# An antibody Fv against E2 family protein E

Our target is E2 family protein E, from Bacillota: MPLLEDDEQYLTEKGWRFEIHEEPERTLLVIKDYQLPSKFTLDMTDVLIIIPRLYPMNPLDMFWVRPEIRLKASGAYPQAADYFENYLGDRWQRFSRHYQWRPNIDSLESHLRVIQNSLERA

Our starting antibody, with its heavy chain (HC) and light chain (LC) each numbered sequentially: VH: EVQLVESGPALVKPTQTLTLTCSFSGFSLDTDGEMVSWIRQPPGKALEWLALIALVLGKDYITYSSSLKTRLTISKDTSKSQVVLTMTNMDPVDTATYYCARLVFVQDTNAFVFDLWGRGTLVTVSS VL: QPVLTQPPSASGTPGQRVTISCSGSSSLIDANRISWYQQVPGTAPKLLIYGDDKRASGVPDRFSGSKSATSASLAISGLQSEDEADYYCAAFDSIGSDTTVFGGGTKLTVL

Here is the predicted structure of the unmutated complex.
Amino acid sequence: MPLLEDDEQYLTEKGWRFEIHEEPERTLLVIKDYQLPSKFTLDMTDVLIIIPRLYPMNPLDMFWVRPEIRLKASGAYPQAADYFENYLGDRWQRFSRHYQWRPNIDSLESHLRVIQNSLERA
Amino acid sequence: EVQLVESGPALVKPTQTLTLTCSFSGFSLDTDGEMVSWIRQPPGKALEWLALIALVLGKDYITYSSSLKTRLTISKDTSKSQVVLTMTNMDPVDTATYYCARLVFVQDTNAFVFDLWGRGTLVTVSS
Amino acid sequence: QPVLTQPPSASGTPGQRVTISCSGSSSLIDANRISWYQQVPGTAPKLLIYGDDKRASGVPDRFSGSKSATSASLAISGLQSEDEADYYCAAFDSIGSDTTVFGGGTKLTVL
Repeated sequence: MPLLEDDEQYLTEKGWRFEIHEEPERTLLVIKDYQLPSKFTLDMTDVLIIIPRLYPMNPLDMFWVRPEIRLKASGAYPQAADYFENYLGDRWQRFSRHYQWRPNIDSLESHLRVIQNSLERA
Repeated sequence: EVQLVESGPALVKPTQTLTLTCSFSGFSLDTDGEMVSWIRQPPGKALEWLALIALVLGKDYITYSSSLKTRLTISKDTSKSQVVLTMTNMDPVDTATYYCARLVFVQDTNAFVFDLWGRGTLVTVSS
Repeated sequence: QPVLTQPPSASGTPGQRVTISCSGSSSLIDANRISWYQQVPGTAPKLLIYGDDKRASGVPDRFSGSKSATSASLAISGLQSEDEADYYCAAFDSIGSDTTVFGGGTKLTVL
């Protein structure tokens, strides 16, 4: 499935490089070279968002990163970010972050804001 | 009142095509957010999910059980408040109670749940 | 193929606490919301628990749900004879295939 028109427009307006990888039952969106807060072991990473076919009725939930990141100060994985899953032939670190989804209001834009806030508060 | 009622033949011969109708009231499939599935249960055995139909962004969205998808077709007629399931090439192992059920998204938890079930209709496949 | 595994049977005496487990991969259980259905023999299933731990309308507070990364549990405290039924856990696999996965079911006997 291609991105929704509003979602593609949002990504373009923000100037992110992204890749769209279609699977039979979902779309894998990869945001390239996502800038990270300085508290992490890397300055940037790729961010994977899984977009189910029922989106926006089905929530966007969680996110994944590659390469993996840790907190500099402790050397530990962030909270609920110590599971890894395979996508696109690579191993991705899962960030299990959940929030109340509102199908008529929330979108890729609001999910990316949740991702940013989650990384800042980690 | 919100309800779903399954109807169709009680007896089908092997190789025949089964057609089941789910007649529902108290909700609609011409707006986003409410969906209908078919689920079956062989006597004494577990529930098995079969298919889902929904309206998403003005288009019908359909998913099928991967093991049965070549045999299943689901459709809706919103003017009649009906969902129809067709299953081809019936076999005695397909003997089961067939349920239609409403799937809803519960926003406070992000859960998809079957909040309403029909009473089921037993279909026996025998020569 | 995602699978939810339940014990085939469970039992208890009136007044006891019984738990029914539901296990699976973290990509199924941690990533999705778990629901529980009660099926009295000869009837259609009924929703008991949704969103891992929320009771459906009209469900007594002696029924409760909980979840870890690879397991979900239904607990019934103060067991009553009317609780004798089959219990199914389920998940809508929103990350995988937009399909519902049911557990194999647990037959609860009240002794």

Every structure and outcome here is a computer model's prediction, and none is a laboratory measurement.

## CDR-L1 and the heavy chain's CDR-H2

We begin with S to F at LC position 26, in CDR-L1. With this mutation installed, the antibody is predicted to be a superior binder. The serine lies against target Y83 and makes a backbone hydrogen bond to target R94. Phenylalanine gives up that bond and rests against both residues, and its broad ring plausibly suits a tyrosine and the flat face of an arginine. Nearby, LC D30 gains hydrogen bonds to target H98, although HC N110 loses touch with target P59, and LC A31 with target M62. We carry this mutant forward as the best design so far.

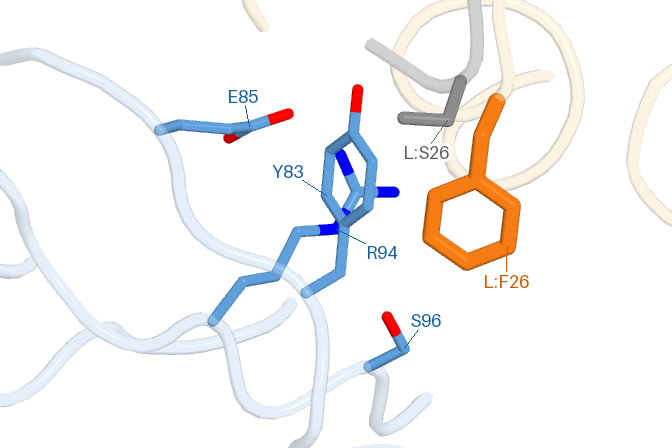
S to F at LC position 26 beside target Y83, E85, R94 and S96, with the old side chain in gray, the new one in orange and the target in blue. Only one of the repeated predictions is pictured each time, with dashes for its possible hydrogen bonds; some don't hold up in repeat predictions, and the text doesn't count them.

Next is L to S at HC position 55, in CDR-H2. Versus the best design so far, it is predicted to bind about equally well. Neither side chain holds a lasting contact with the target. HC I62 and T63 gain hydrogen bonds to target R53, while LC D98 loses its bonds to the backbone of target R53 and L54, and LC F92 leaves target L54. These shifts may cancel, and we keep leucine.

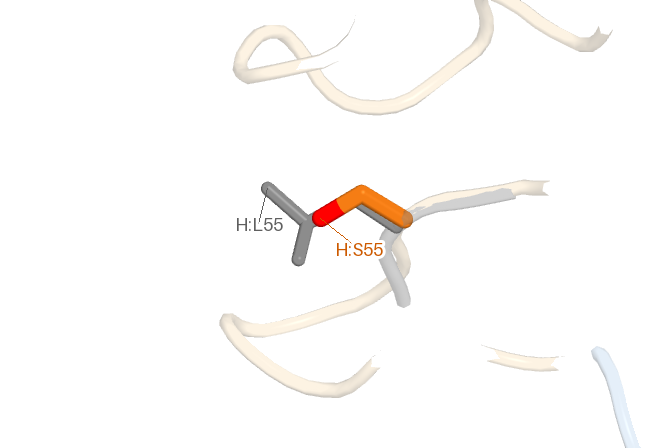
L to S at HC position 55, with no target residue near enough to be drawn.

If we give the binder S to D at LC position 27, it will likely bind the target worse. The serine only grazes target Y83, E85 and R94. Aspartate makes a hydrogen bond to Y83, but it also brings a negative charge close to E85. That repulsion, along with the loss of the bonds from LC D30 to target H98, probably outweighs the gain.

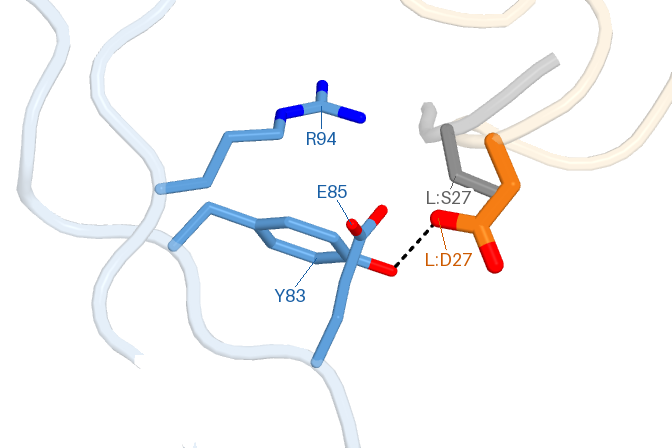
S to D at LC position 27, near target Y83, E85 and R94.

With D to G at LC position 30, we get a far inferior predicted binder. The aspartate forms a salt bridge with target R94 and hydrogen bonds with target S96 and H98. With glycine, the model cannot place the antibody on the target with any confidence, so we have no new contacts to read. We can infer that the carboxylate is an anchor, though glycine may also loosen the loop.

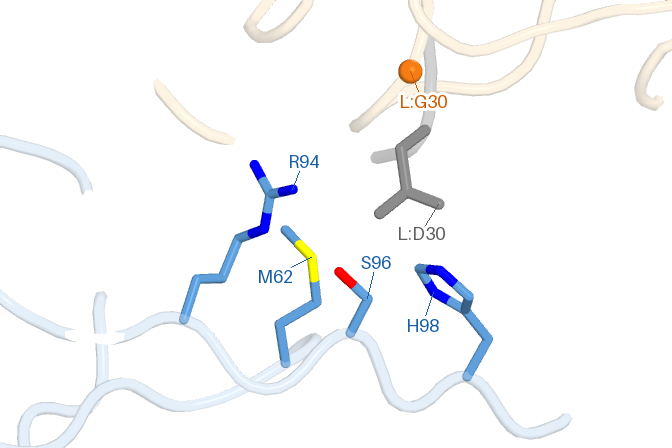
D to G at LC position 30, with target M62, R94, S96 and H98.

## The CDR3 loops around target L54 to P59

Now take F to V at LC position 92, in CDR-L3. Against the best design so far, its predicted binding is worse. The phenylalanine leans on target L54, and the shorter valine makes no stable contact. HC F112 also comes away from target P59, and LC S94 loses its backbone hydrogen bond to target N58. This suggests that the ring both covers a hydrophobic spot and supports the loops around it.

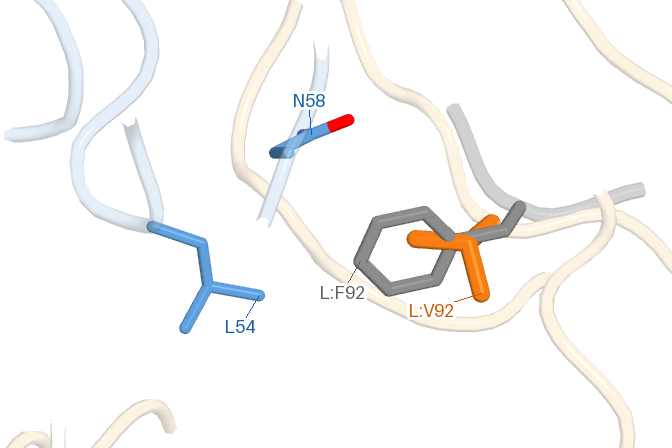
F to V at LC position 92, near target L54 and N58.

Give the binder F to Y at HC position 112, in CDR-H3, and it will likely bind far worse. The phenylalanine sits against target N58 and P59, whereas the tyrosine mutant yields no reliable binding pose. Notice that we have added only a hydroxyl. Perhaps there is no room for it, or it would be buried without a partner, but without a pose we cannot tell.

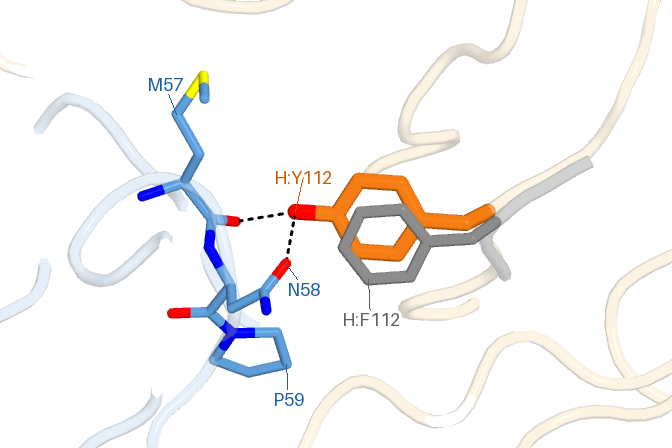
F to Y at HC position 112, beside target M57, N58 and P59.

## CDR-L1 and the patch around target L54

With L to F at LC position 28, the antibody is predicted to be a far superior binder. Neither residue steadily touches the target, so direct contact does not explain this. What changes is the neighbor, LC S27, which now settles against target Y83 and makes a backbone hydrogen bond to target R94. The larger ring may be bracing CDR-L1 in a shape that fits. This mutant, with phenylalanine at both LC 26 and 28, becomes the best design so far.

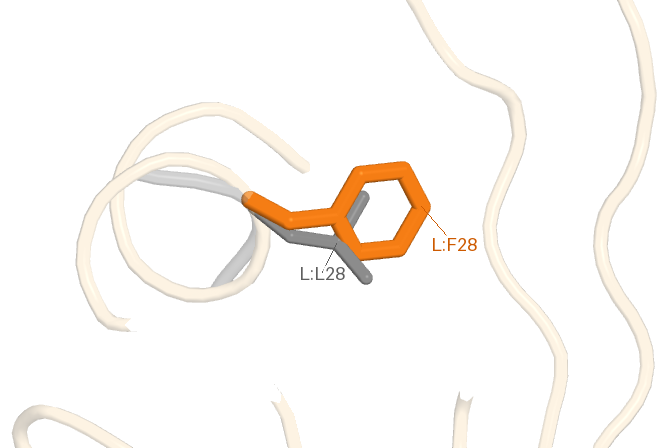
L to F at LC position 28, with no target residue within drawing range.

Over in CDR-H2, we have V to I at HC position 56. Compared with the best design so far, it is expected to bind about as well. Valine contacts target L54, isoleucine contacts target M57 instead, and HC Y61 loses touch with target R53. Trading one hydrophobic partner for another seems to be an even exchange, and valine stays.

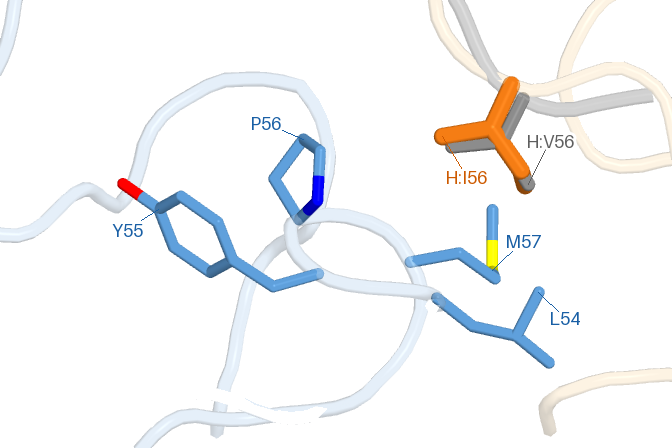
V to I at HC position 56, beside target L54, Y55, P56 and M57.

If we put the original residue back, with F to S at LC position 26, the binder will likely bind far worse. Serine still touches target Y83, as phenylalanine does, and even adds a hydrogen bond to target R94. But LC S27 loses its hold on both and shifts toward target E85, while LC I95 leaves target M62. So phenylalanine is favored at LC 26 with either leucine or phenylalanine at LC 28, perhaps because it positions the loop as well as covering Y83.

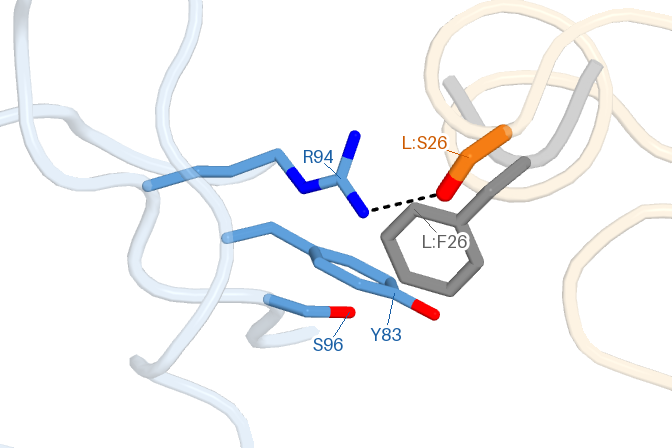
F to S at LC position 26, with target Y83, R94 and S96.

With S to D at LC position 27, this time alongside LC F28, we get an inferior predicted binder. Aspartate keeps the serine's contact with target Y83 but loses the backbone hydrogen bond to target R94, and it sits close to target E85. That pairing of like charges appears in both backgrounds, which makes it the likeliest cause.

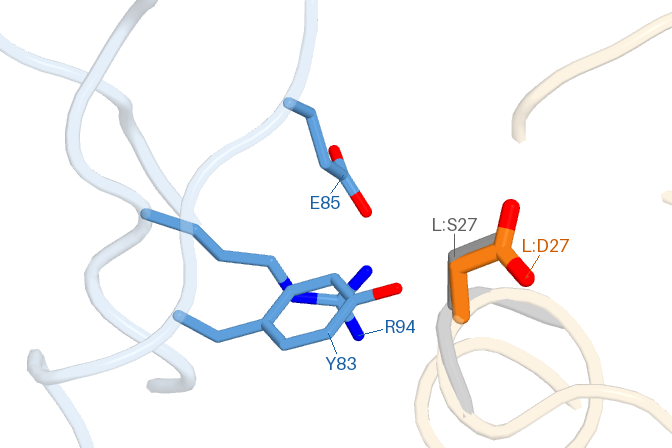
S to D at LC position 27, shown with target Y83, E85 and R94.

In CDR-L3, we try D to E at LC position 98. Versus the best design so far, it is predicted to bind better. The aspartate touches target L54 and makes hydrogen bonds to target N58 and to the backbone of R53 and L54. Glutamate keeps all of this and also lies along target P52 and R53. Its extra methylene apparently adds contact while the carboxylate goes on doing the same job. Although LC I95 loses touch with target M62, this mutant becomes the best design so far.

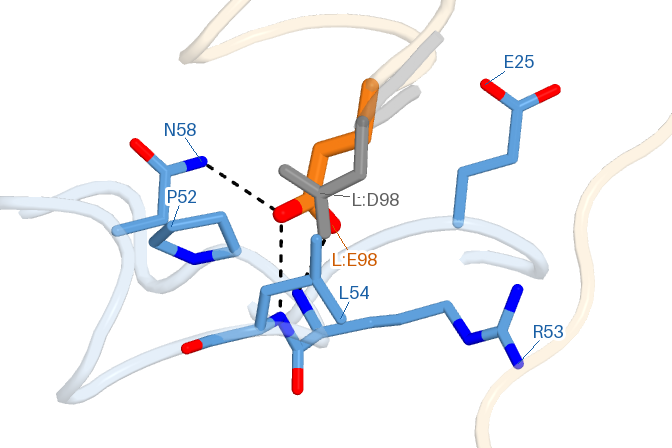
D to E at LC position 98, with target E25, P52, R53, L54 and N58.

## CDR-H3 near target W101

Give the binder N to W at HC position 110, and it will likely bind far worse. The asparagine fits against target P59 and W101 and makes hydrogen bonds to the backbone of target Y99 and W101. Tryptophan touches more, reaching target D61 and Y99, but loses the bond to W101. The bonds from HC Q107 to target Q100 and from LC D30 to target H98 go too, as does the contact between HC F112 and target M57. LC R33 gains a bond to target H98, and LC D30 gains contact with target R94, yet the bulky ring seems to disrupt more than it adds.

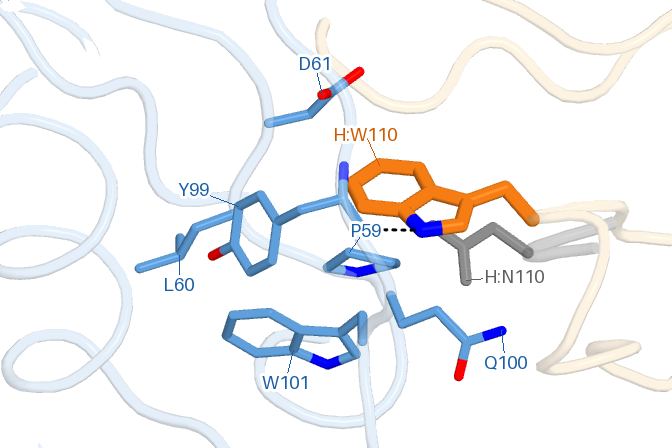
N to W at HC position 110, among target P59, L60, D61, Y99, Q100 and W101.

With F to Y at HC position 105, the antibody is predicted to be a roughly equivalent binder. Phenylalanine touches target P59, W101 and P103. Tyrosine keeps both prolines, reaches target M57, and swaps contact with W101 for a hydrogen bond to its backbone. HC N110 meanwhile shifts from target P59 toward Q100. A hydroxyl seems tolerated here, unlike at HC 112, possibly because it finds a partner. We keep phenylalanine.

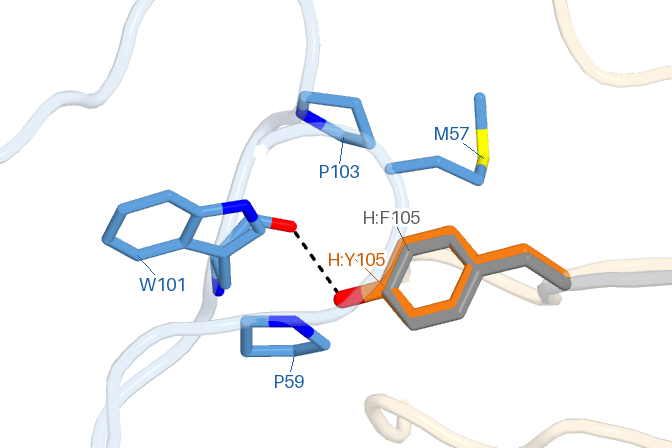
F to Y at HC position 105, with target M57, P59, W101 and P103.

## CDR-H2 and the flank of CDR-H3

Against the best design so far, L to A at HC position 57 is predicted to bind about equally well. Leucine rests on target L4 and P56, while alanine only brushes P56. These contacts apparently contribute little, but removing them gains nothing, so leucine stays.

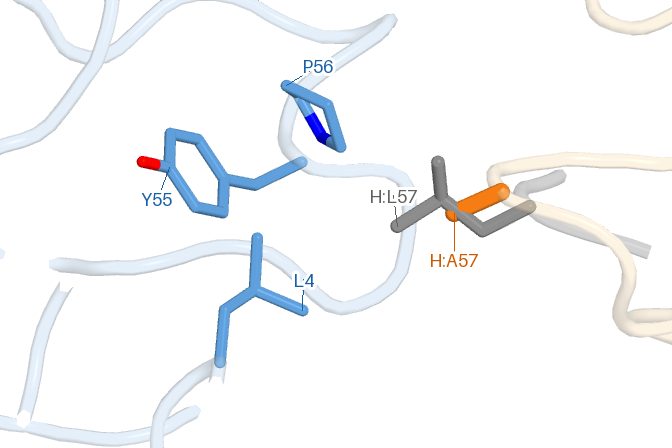
L to A at HC position 57, near target L4, Y55 and P56.

If the binder gets V to Y at HC position 56, it will likely bind much as before. Valine here touches target L54 and M57. Tyrosine covers target P56 and M57 and makes a hydrogen bond to the M57 backbone, while HC L57 loses target L4 and P56. As with isoleucine, contacts seem to be traded without a net gain, and we keep valine.

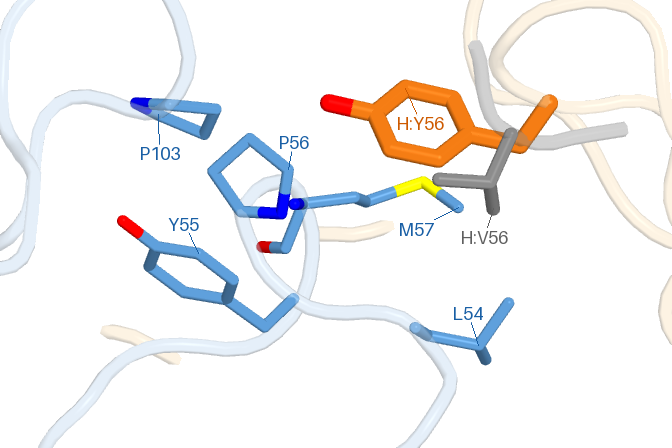
V to Y at HC position 56, with target L54, Y55, P56, M57 and P103.

With Y to E at HC position 61, we expect a roughly equivalent binder. Both side chains lie against target R53 and L54. You might look for a salt bridge between glutamate and that arginine, but none appears in the model. The ring seems dispensable and the charge unhelpful, so tyrosine stays.

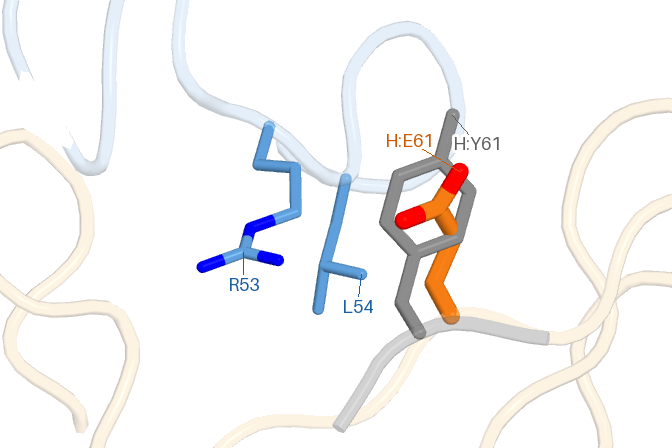
Y to E at HC position 61, beside target R53 and L54.

Versus the best design so far, Q to E at HC position 107, in CDR-H3, is predicted to bind about the same. Glutamine touches target R102 and P103 and makes a backbone hydrogen bond to target Q100. Glutamate keeps only P103 and forms no salt bridge with R102. The lost contacts appear to matter little, and we leave glutamine in place.

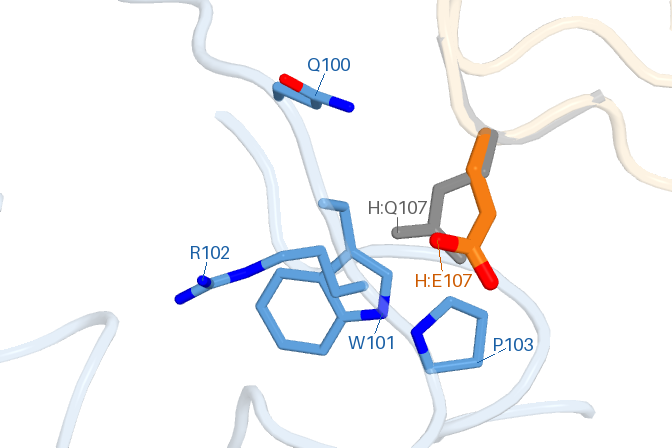
Q to E at HC position 107, with target Q100, W101, R102 and P103.

## What this target asks of a binder

The overall best design carries S to F at LC position 26, L to F at LC position 28 and D to E at LC position 98. Its modelled interface is confident, and it is predicted to bind far better than the starting antibody.

Here is its sequence: VH: EVQLVESGPALVKPTQTLTLTCSFSGFSLDTDGEMVSWIRQPPGKALEWLALIALVLGKDYITYSSSLKTRLTISKDTSKSQVVLTMTNMDPVDTATYYCARLVFVQDTNAFVFDLWGRGTLVTVSS VL: QPVLTQPPSASGTPGQRVTISCSGSFSFIDANRISWYQQVPGTAPKLLIYGDDKRASGVPDRFSGSKSATSASLAISGLQSEDEADYYCAAFDSIGSETTVFGGGTKLTVL

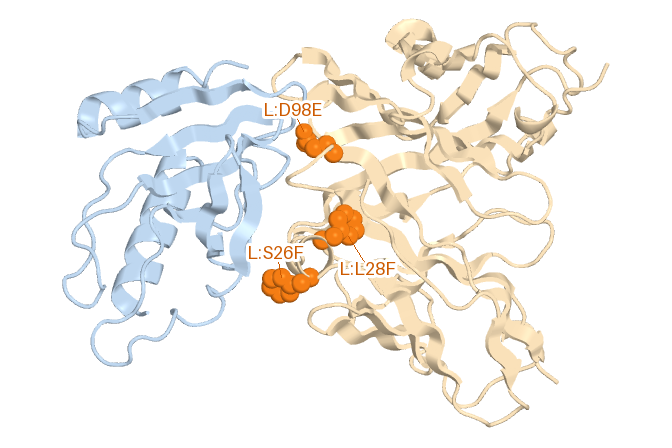
The whole final complex, with the target in pale blue, the binder in pale orange and the side chains that differ from the start as orange spheres.

Along the target's Y83 and R94 surface, the predictions favor phenylalanine at LC 26, with another at LC 28 that probably shapes the loop. They favor a small, neutral serine at LC 27, and aspartate at LC 30 to engage target R94, S96 and H98.

On the target loop from P52 to P59, they favor the reach of glutamate at LC 98 and phenylalanine at both LC 92 and HC 112. At HC 110, they favor a compact asparagine that bonds to the backbone of target Y99 and W101. HC 105 accepts phenylalanine or tyrosine, and the mutations tried at HC 55, 56, 57, 61 and 107 make little predicted difference.

They argue against a negative charge at LC 27 beside target E85, against shrinking LC 26, 30 or 92, and against a hydroxyl at HC 112 or a bulky ring at HC 110. Across these mutants, touching more of the target is not enough, and the predictions favor added bulk where it leaves the key hydrogen bonds of its neighbors intact.